Student: The target is acylphosphatase from Oenococcus: MSLSKKIKDLLHNQPPKTENQDDPAAAISGDGLVRFHLLFSGRVQQVGFRYEAQQLAITLKLTGWVKNLFNGQVEMEIQGQPEKIESLINQLSTVGWIRIDRVERQQLPVDRQEKQFIVTG

The starting minibinder is: DRRRRRLRRLNERELRRAERELRRLGADVTVEEAERIFEETLARFERRARRRVPASPEAIEIFAGDLKDALLRTLWEVANQ

The predicted pose of the binder on its target:
């Protein structure tokens, strides 16, 4: 959606659309991989969160995506070894400009064809 | 990292400037006025980031996206306050 359309929609009291992904929780651990949907609340937008998450995911060999939500939260799906996912969350919480007040988590089925961690929005 | 800090500070400066302009216009802000402010703000951020910060094009694009998202939230607040 173009920037002009997003501006027009907002001025007509129509918030930008967000994609709903309601997946049932399922644990699939073929190669020790898990996948989570995460919602981060706090001072998480406009502080470089998505960039830091991407850099950490590359280093930790995690796949998934991250985007800013209109309500101020950051949404992420992340996949890989459980301890690496925890390391990513912990390291994000130590970045001086980022303040994570809450992480809401839901386990999802693994996507074995996913090869990258993508910043989207 | 020094590059990330510089991009973040540039983002904050541009956002504050655009916020003042949007708040001055208030709830009567027109589509044309908002588009001008957004386009000028994003173009200025990208130009200054490329010139002043030795960061990758991808890093600049991601931070520009953060700025755009913040501008949209500010516009919503101004239009509904």
């Amino acid at each position: 959606m173009s920037l002009s359309k997003k501006i027009k929609d907002l001025l007509h009291n129509q918030p930008p659309k967000t994609e709903n992904q309601d997946d049932p929780a399922a644990a699939i651990s073929g190669d020790g991989l898990v996948r989570f949907h995460l919602l981060f609340s706090g001072r998480v937008q406009q502080v470089g969160f998505r960039y830091e998450a991407q850099q950490l995911a590359i280093t930790l060999k995690l796949t998934g995506w991250v985007k800013n939500l209109f309500n101020g939260q950051v949404e992420m799906e992340i996949q890989g070894q459980p301890e690496k996912i925890e390391s990513l969350i912990n390291q994000l919480s130590t970045v001086g400009w980022i303040r994570i007040d809450r992480v809401e988590r839901q386990q999802l089925p693994v996507d074995r064809q996913e090869k990258q961690f993508i910043v989207t929005g | 990292d020094r590059r990330r800090r510089r991009l973040r500070r540039l983002n904050e400066r541009e956002l504050r400037r655009a916020e003042r302009e949007l708040r001055r216009l208030g709830a009567d802000v027109t589509v044309e006025e908002a588009e001008r402010i957004f386009e000028e703000t994003l173009a200025r951020f990208e130009r200054r980031a490329r010139r002043r910060v030795p960061a990758s094009p991808e890093a600049i694009e991601i931070f520009a996206g953060d700025l755009k998202d913040a501008l949209l939230r500010t516009l919503w607040e101004v239009a509904n306050q």

Tutor: All structures here are computed models of target and binder, and all outcomes are predictions from them, not measurements.

Student: Take the best design so far as the template. Is the E58->N, D66->E variant a stronger or weaker binder?

Tutor: Far weaker, as predicted. In the template, binder E58 hydrogen-bonds to target Q54, while D66, also on helix 3, forms a salt bridge with target R50 and a hydrogen bond with target N68. The variant has no reliable placement. Changing side-chain lengths may misalign these polar pairs, though the swaps aren't separated here.

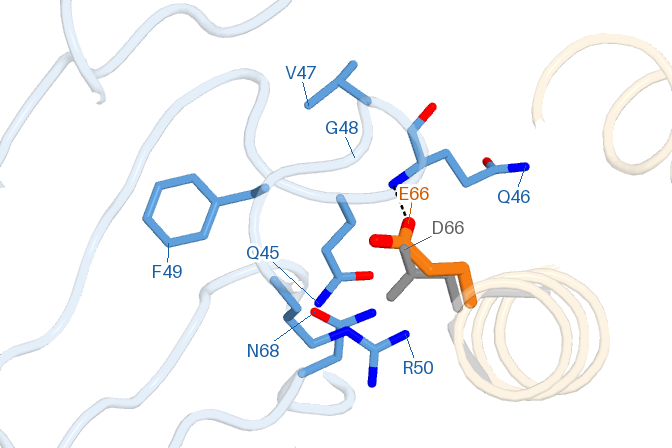
Binder D66->E near target Q46, R50 and N68, with the old side chain gray, the new one orange and target residues blue. Each close-up shows one of several predicted models, with close polar atoms joined by dashes; the text goes by what most predictions agree on, which may be fewer bonds.

Student: State how E35->H with A59->L alters the interaction.

Tutor: The predicted interaction is greatly diminished. Binder E35, on helix 2, hydrogen-bonds to target S4 and lies against I7, while binder A59, on helix 3, meets target Y51. The variant's binding mode is uncertain. Histidine might lose the hydrogen bond, or leucine might crowd the tyrosine.

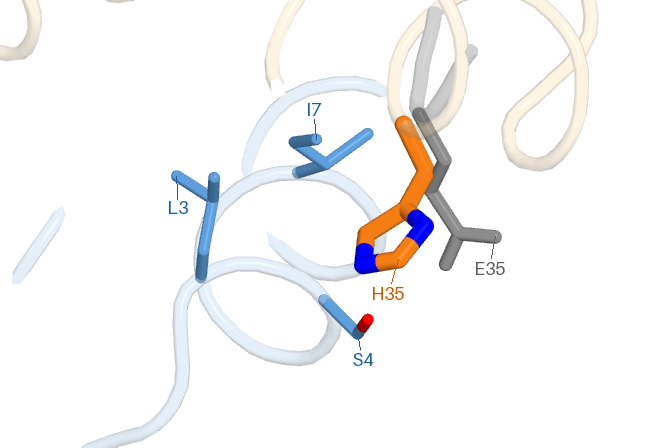
Binder E35->H, overlaid on the template's pose, near target L3, S4 and I7.

Student: Is W76->I better, worse or the same for binding?

Tutor: Far worse, by prediction. Binder W76, on helix 3, spans target L10, N13, P15 and F70. With isoleucine, no dependable complex emerges. A short, branched side chain probably cannot cover the surface that the broad indole ring does.

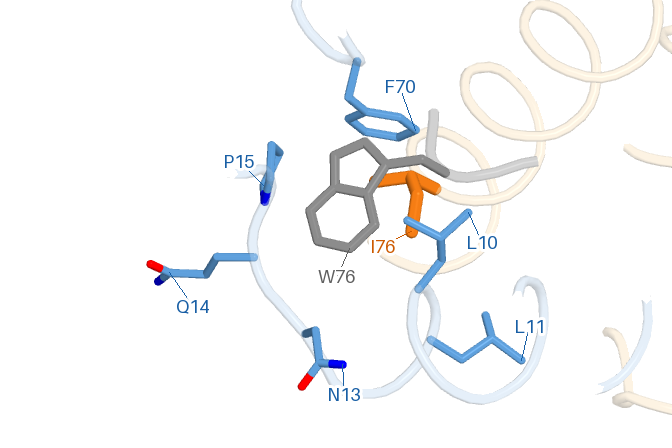
Binder W76->I among target L10, N13, P15 and F70.

Student: Does W76->L make a stronger or weaker binder?

Tutor: A far weaker one in the model, again without a trustworthy placement. Leucine is hydrophobic too but branches differently, so both results suggest that this patch needs tryptophan's size or flat shape.

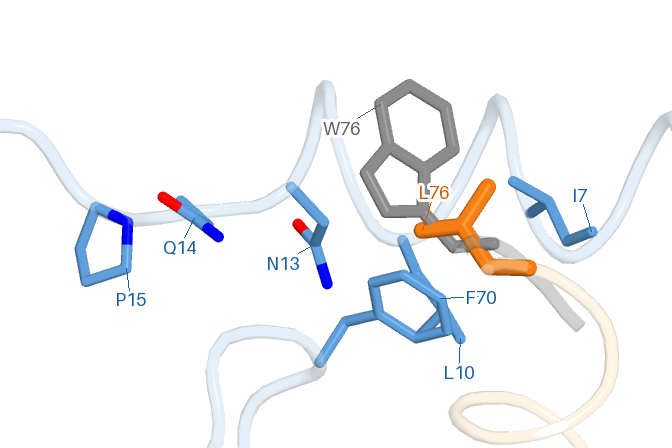
Binder W76->L among target L10, N13, P15 and F70.

Student: How does S56->P alter the interaction?

Tutor: The predicted interaction is enhanced, and this becomes the template. Binder S56 sits in a loop with no lasting target contact, and proline only grazes target Y51. That hardly explains the gain; proline may stiffen the loop leading into helix 3.

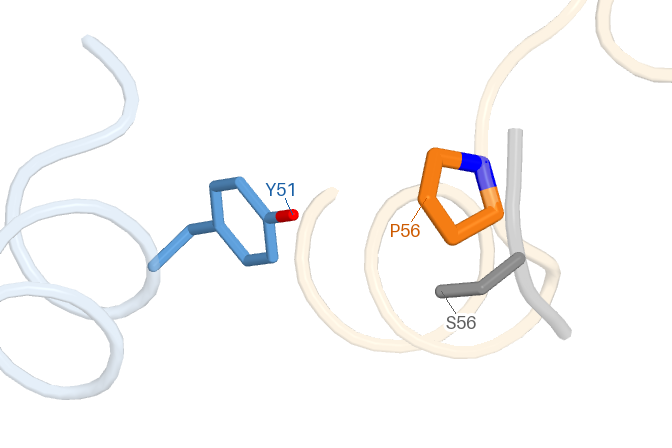
Binder S56->P beside target Y51.

Student: Is R8->E with P56->S better, worse or the same?

Tutor: Far worse in predicted binding. Binder R8, on helix 1, rests against target V47 and W97, near the like charge of R43. Glutamate keeps only V47 and gains no salt bridge, and binder L15 loses target Q46. Losing the W97 contact and undoing the proline may both contribute.

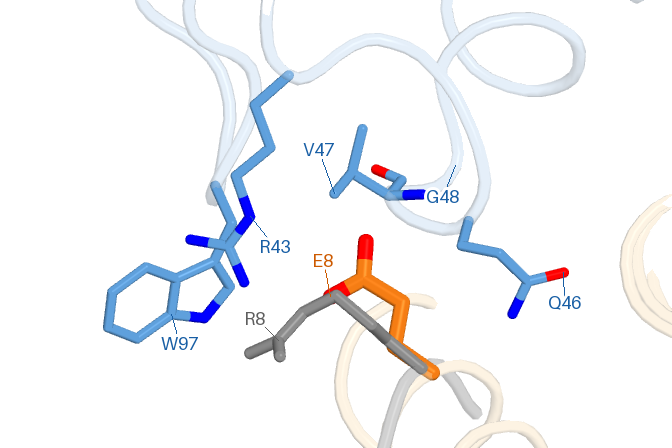
Binder R8->E near target R43, V47 and W97.

Student: Is the G65->Q, W76->L variant stronger or weaker?

Tutor: Far weaker, as modelled, with no settled binding mode. In the template, binder G65 on helix 3 brushes target R50, and binder W76 covers target P15 and F70. W76->L is damaging alone, so it could account for this, leaving glutamine's effect unknown.

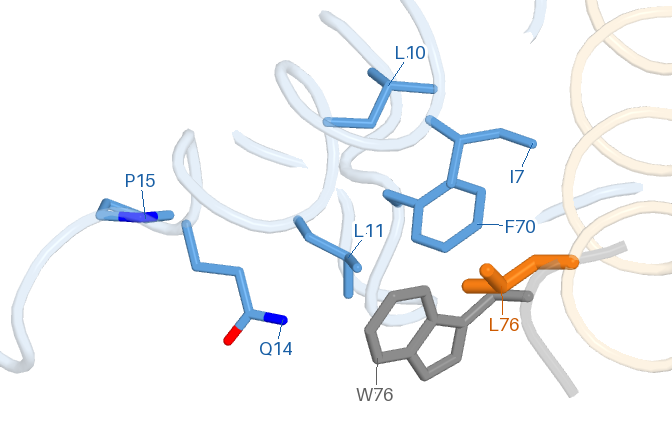
Binder W76->L near target L10, P15 and F70.

Student: State how R8->I with F63->L alters the interaction.

Tutor: It is enhanced in the prediction, and both swaps enter the template. Binder I8 retains target V47 and W97 without putting a positive charge beside R43, which plausibly suits this hydrophobic patch. On helix 3, binder F63 lies against target G48 and Y51, whereas leucine just skims G48. Neither swap can be credited alone.

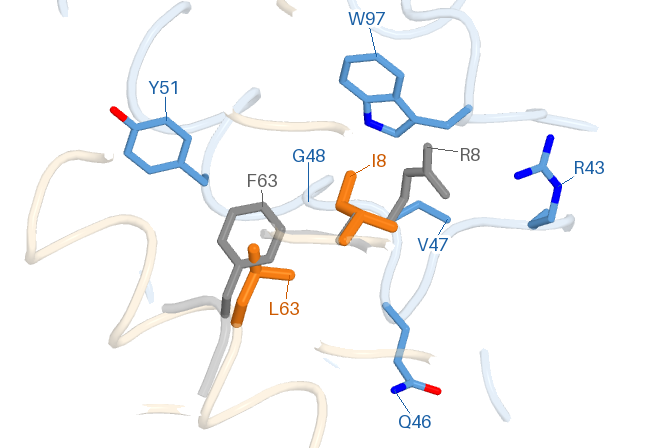
Binder R8->I and F63->L near target R43, V47, G48, Y51 and W97.

Student: Is R5->I with F38->L better, worse or the same?

Tutor: Worse, by prediction. Binder position 5, on helix 1, still meets target W97, and binder position 38, on helix 2, still meets target L3 and I7. The contacts therefore don't explain the loss, although leucine may fill the space less fully than phenylalanine.

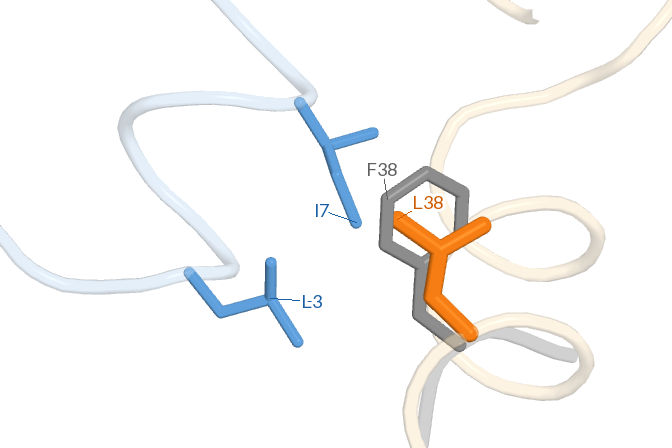
Binder F38->L beside target L3 and I7.

Student: Is the D1->S variant stronger or weaker?

Tutor: Neither; its predicted binding is about on par, so the template stays. Binder D1, at the tip of the chain, only grazes target W97, and serine makes no persistent contact. There seems little to lose here.

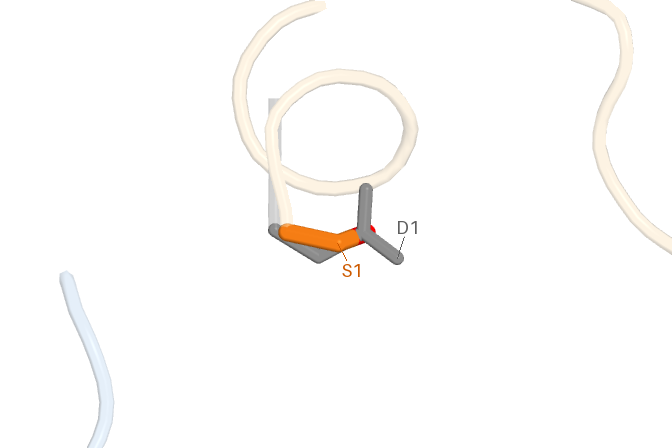
Binder D1->S, with no target residue close enough to draw.

Student: How do R4->L and K68->E alter the interaction?

Tutor: The computed interaction is enhanced, and both are carried forward. On helix 3, binder K68 sits near target K6, another positive charge. Glutamate turns that into a salt bridge and still touches target L3. On helix 1, binder L4 stays against target Y51 and E52 but gives up arginine's salt bridge to E52 and contact with W97. Binder R73 also gains a hydrogen bond to the backbone of target F70. The charge reversal is an appealing explanation, but it isn't tested alone.

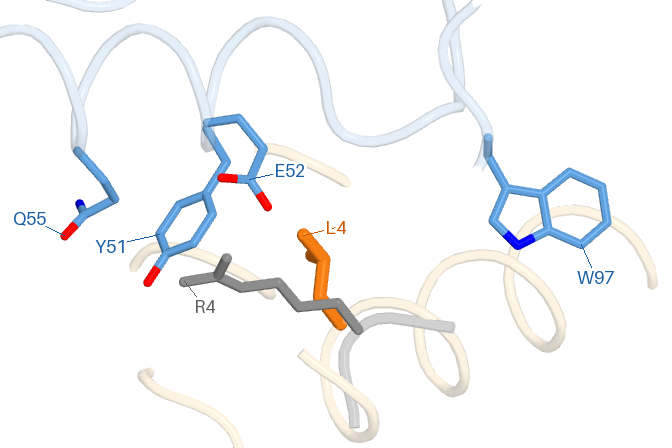
Binder R4->L near target Y51, E52 and W97.

Student: Is E39->A with E58->Q better, worse or the same?

Tutor: About the same in the model, and neither is kept. Binder position 39, on helix 2, has no stable target contact either way. Binder Q58 preserves the hydrogen bond to target Q54, suggesting that this bond needs no charge.

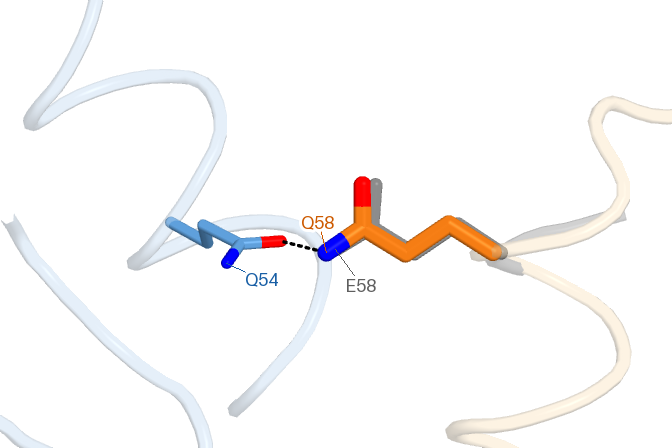
Binder E58->Q beside target Q54.

Student: Does D66->E alone make a stronger or weaker binder?

Tutor: Far weaker, as predicted. Binder E66 keeps the salt bridge to target R50 and adds backbone-mediated hydrogen bonds with target Q46, yet both it and binder D69 lose their hydrogen bonds to target N68. One extra methylene apparently disturbs a closely fitted network, and the new bonds don't compensate.

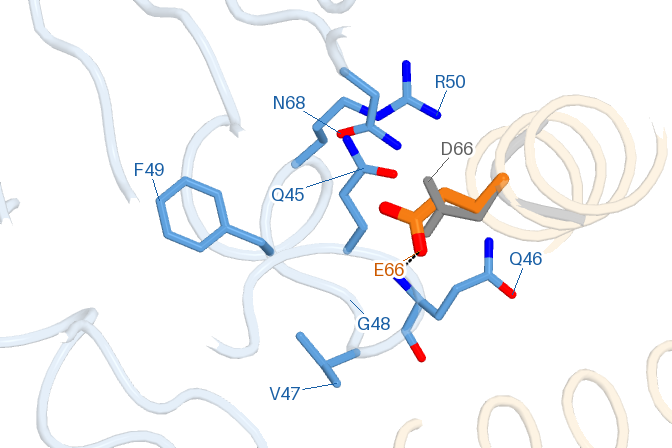
Binder D66->E among target Q46, R50 and N68.

Student: State how E12->L with P56->Y alters the interaction.

Tutor: The predicted interaction is essentially unaltered, so the template stands. On helix 1, binder position 12 trades a salt bridge with target R43 for contact with W97, and binder Y56 lies more fully against target Y51. Meanwhile binder R5 loses target W97, and binder R73 loses its hydrogen bond to target F70. Gains and losses may cancel.

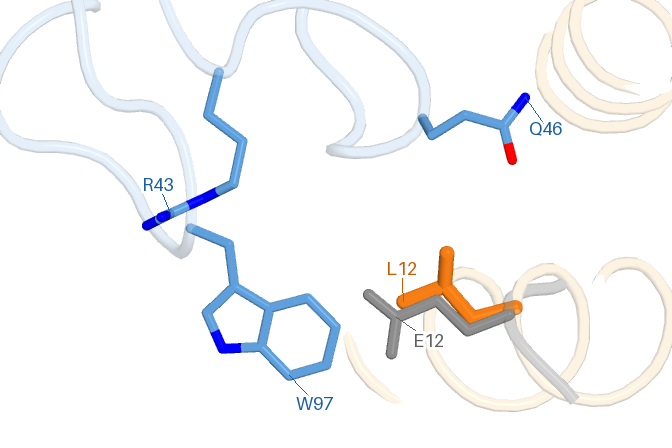
Binder E12->L near target R43, Q46 and W97.

Student: Is E35->R with L63->Q better, worse or the same?

Tutor: Worse, as computed. Binder R35 only brushes target S4 and I7, losing glutamate's hydrogen bond and close fit. Binder Q63 lightly touches target Q46, V47 and G48, and binder D66 gains a hydrogen bond to the backbone of target Q46. The looser hold on S4 may be responsible, but glutamine could contribute.

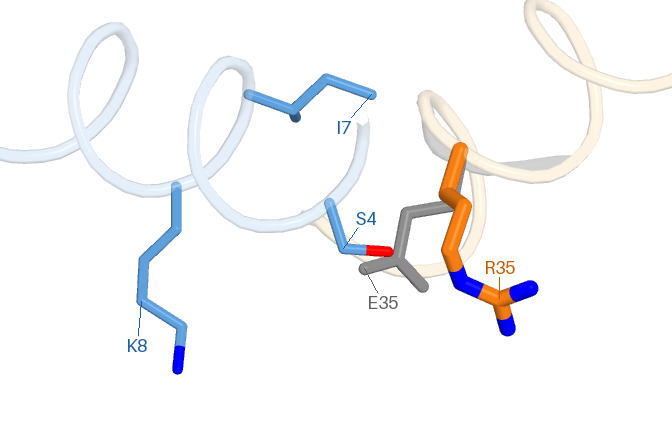
Binder E35->R near target S4, I7 and K8.

Student: Is the E12->D variant stronger or weaker?

Tutor: Neither; it is predicted to be about level and isn't adopted. The shorter aspartate loses binder E12's salt bridge to target R43, which suggests that this pair adds little.

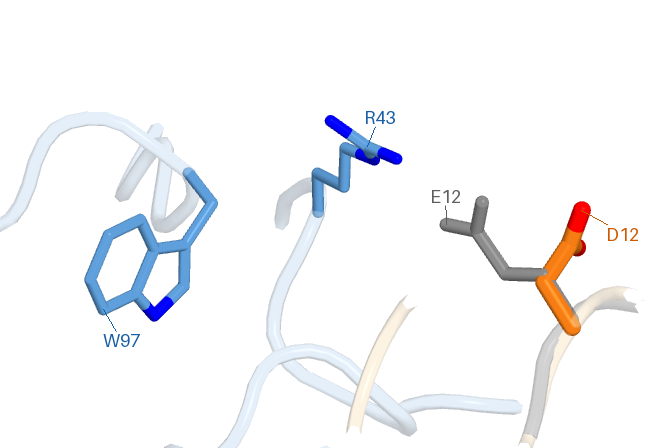
Binder E12->D near target R43 and W97.

Student: How do R5->S and L75->Y alter the interaction?

Tutor: They leave the modelled interaction much as it is, and the template stays. Binder S5 keeps contact with target W97 and adds a hydrogen bond to it. On helix 3, binder L75 reaches target I7, L10 and L11, but tyrosine meets only I7. Binder E68 gains packing against target K6, while binder E35 loses target I7. These changes may offset one another.

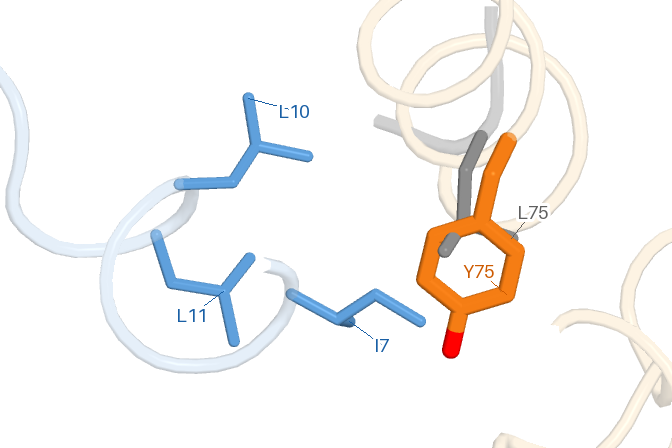
Binder L75->Y beside target I7, L10 and L11.

Student: Which design is best overall?

Tutor: The template carrying R4->L, R8->I, S56->P, F63->L and K68->E. It is predicted to bind far better than the start, with a confidently modelled interface.

Its sequence is: DRRLRRLIRLNERELRRAERELRRLGADVTVEEAERIFEETLARFERRARRRVPAPPEAIEILAGDLEDALLRTLWEVANQ

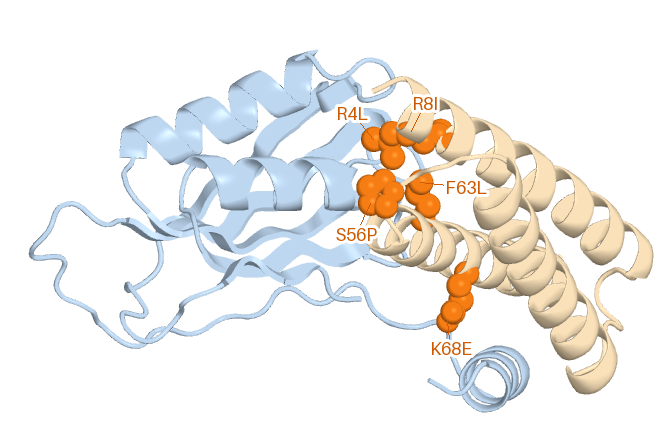
The final complex, with the target pale blue, the binder pale orange and side chains that differ from the start as orange spheres.

Student: What does this target want from a binder?

Tutor: The predictions favor an interface centered on helix 3. The clearest preferences are binder W76, a broad ring over target L10, P15 and F70, and binder D66, a short acid linking target R50 and N68. Binder F38, L72 and L75 cover the hydrophobic face of the target helix bearing L3, I7, L10 and L11, while binder E35 hydrogen-bonds to target S4, though none of these is tested alone.

They also favor proline in the binder's loop at 56. With evidence only from paired swaps, they favor an acid at binder 68 facing target K6, and hydrophobic side chains at binder 4 and 8 against target Y51 and V47 respectively. Binder positions 1, 12 and 39 appear tolerant.

The predictions argue against smaller aliphatic residues at binder 76 and a longer acid at 66. Less certainly, they discourage an acid at binder 8, replacing binder E35 or F38, and placing positive charges beside target K6 or R43.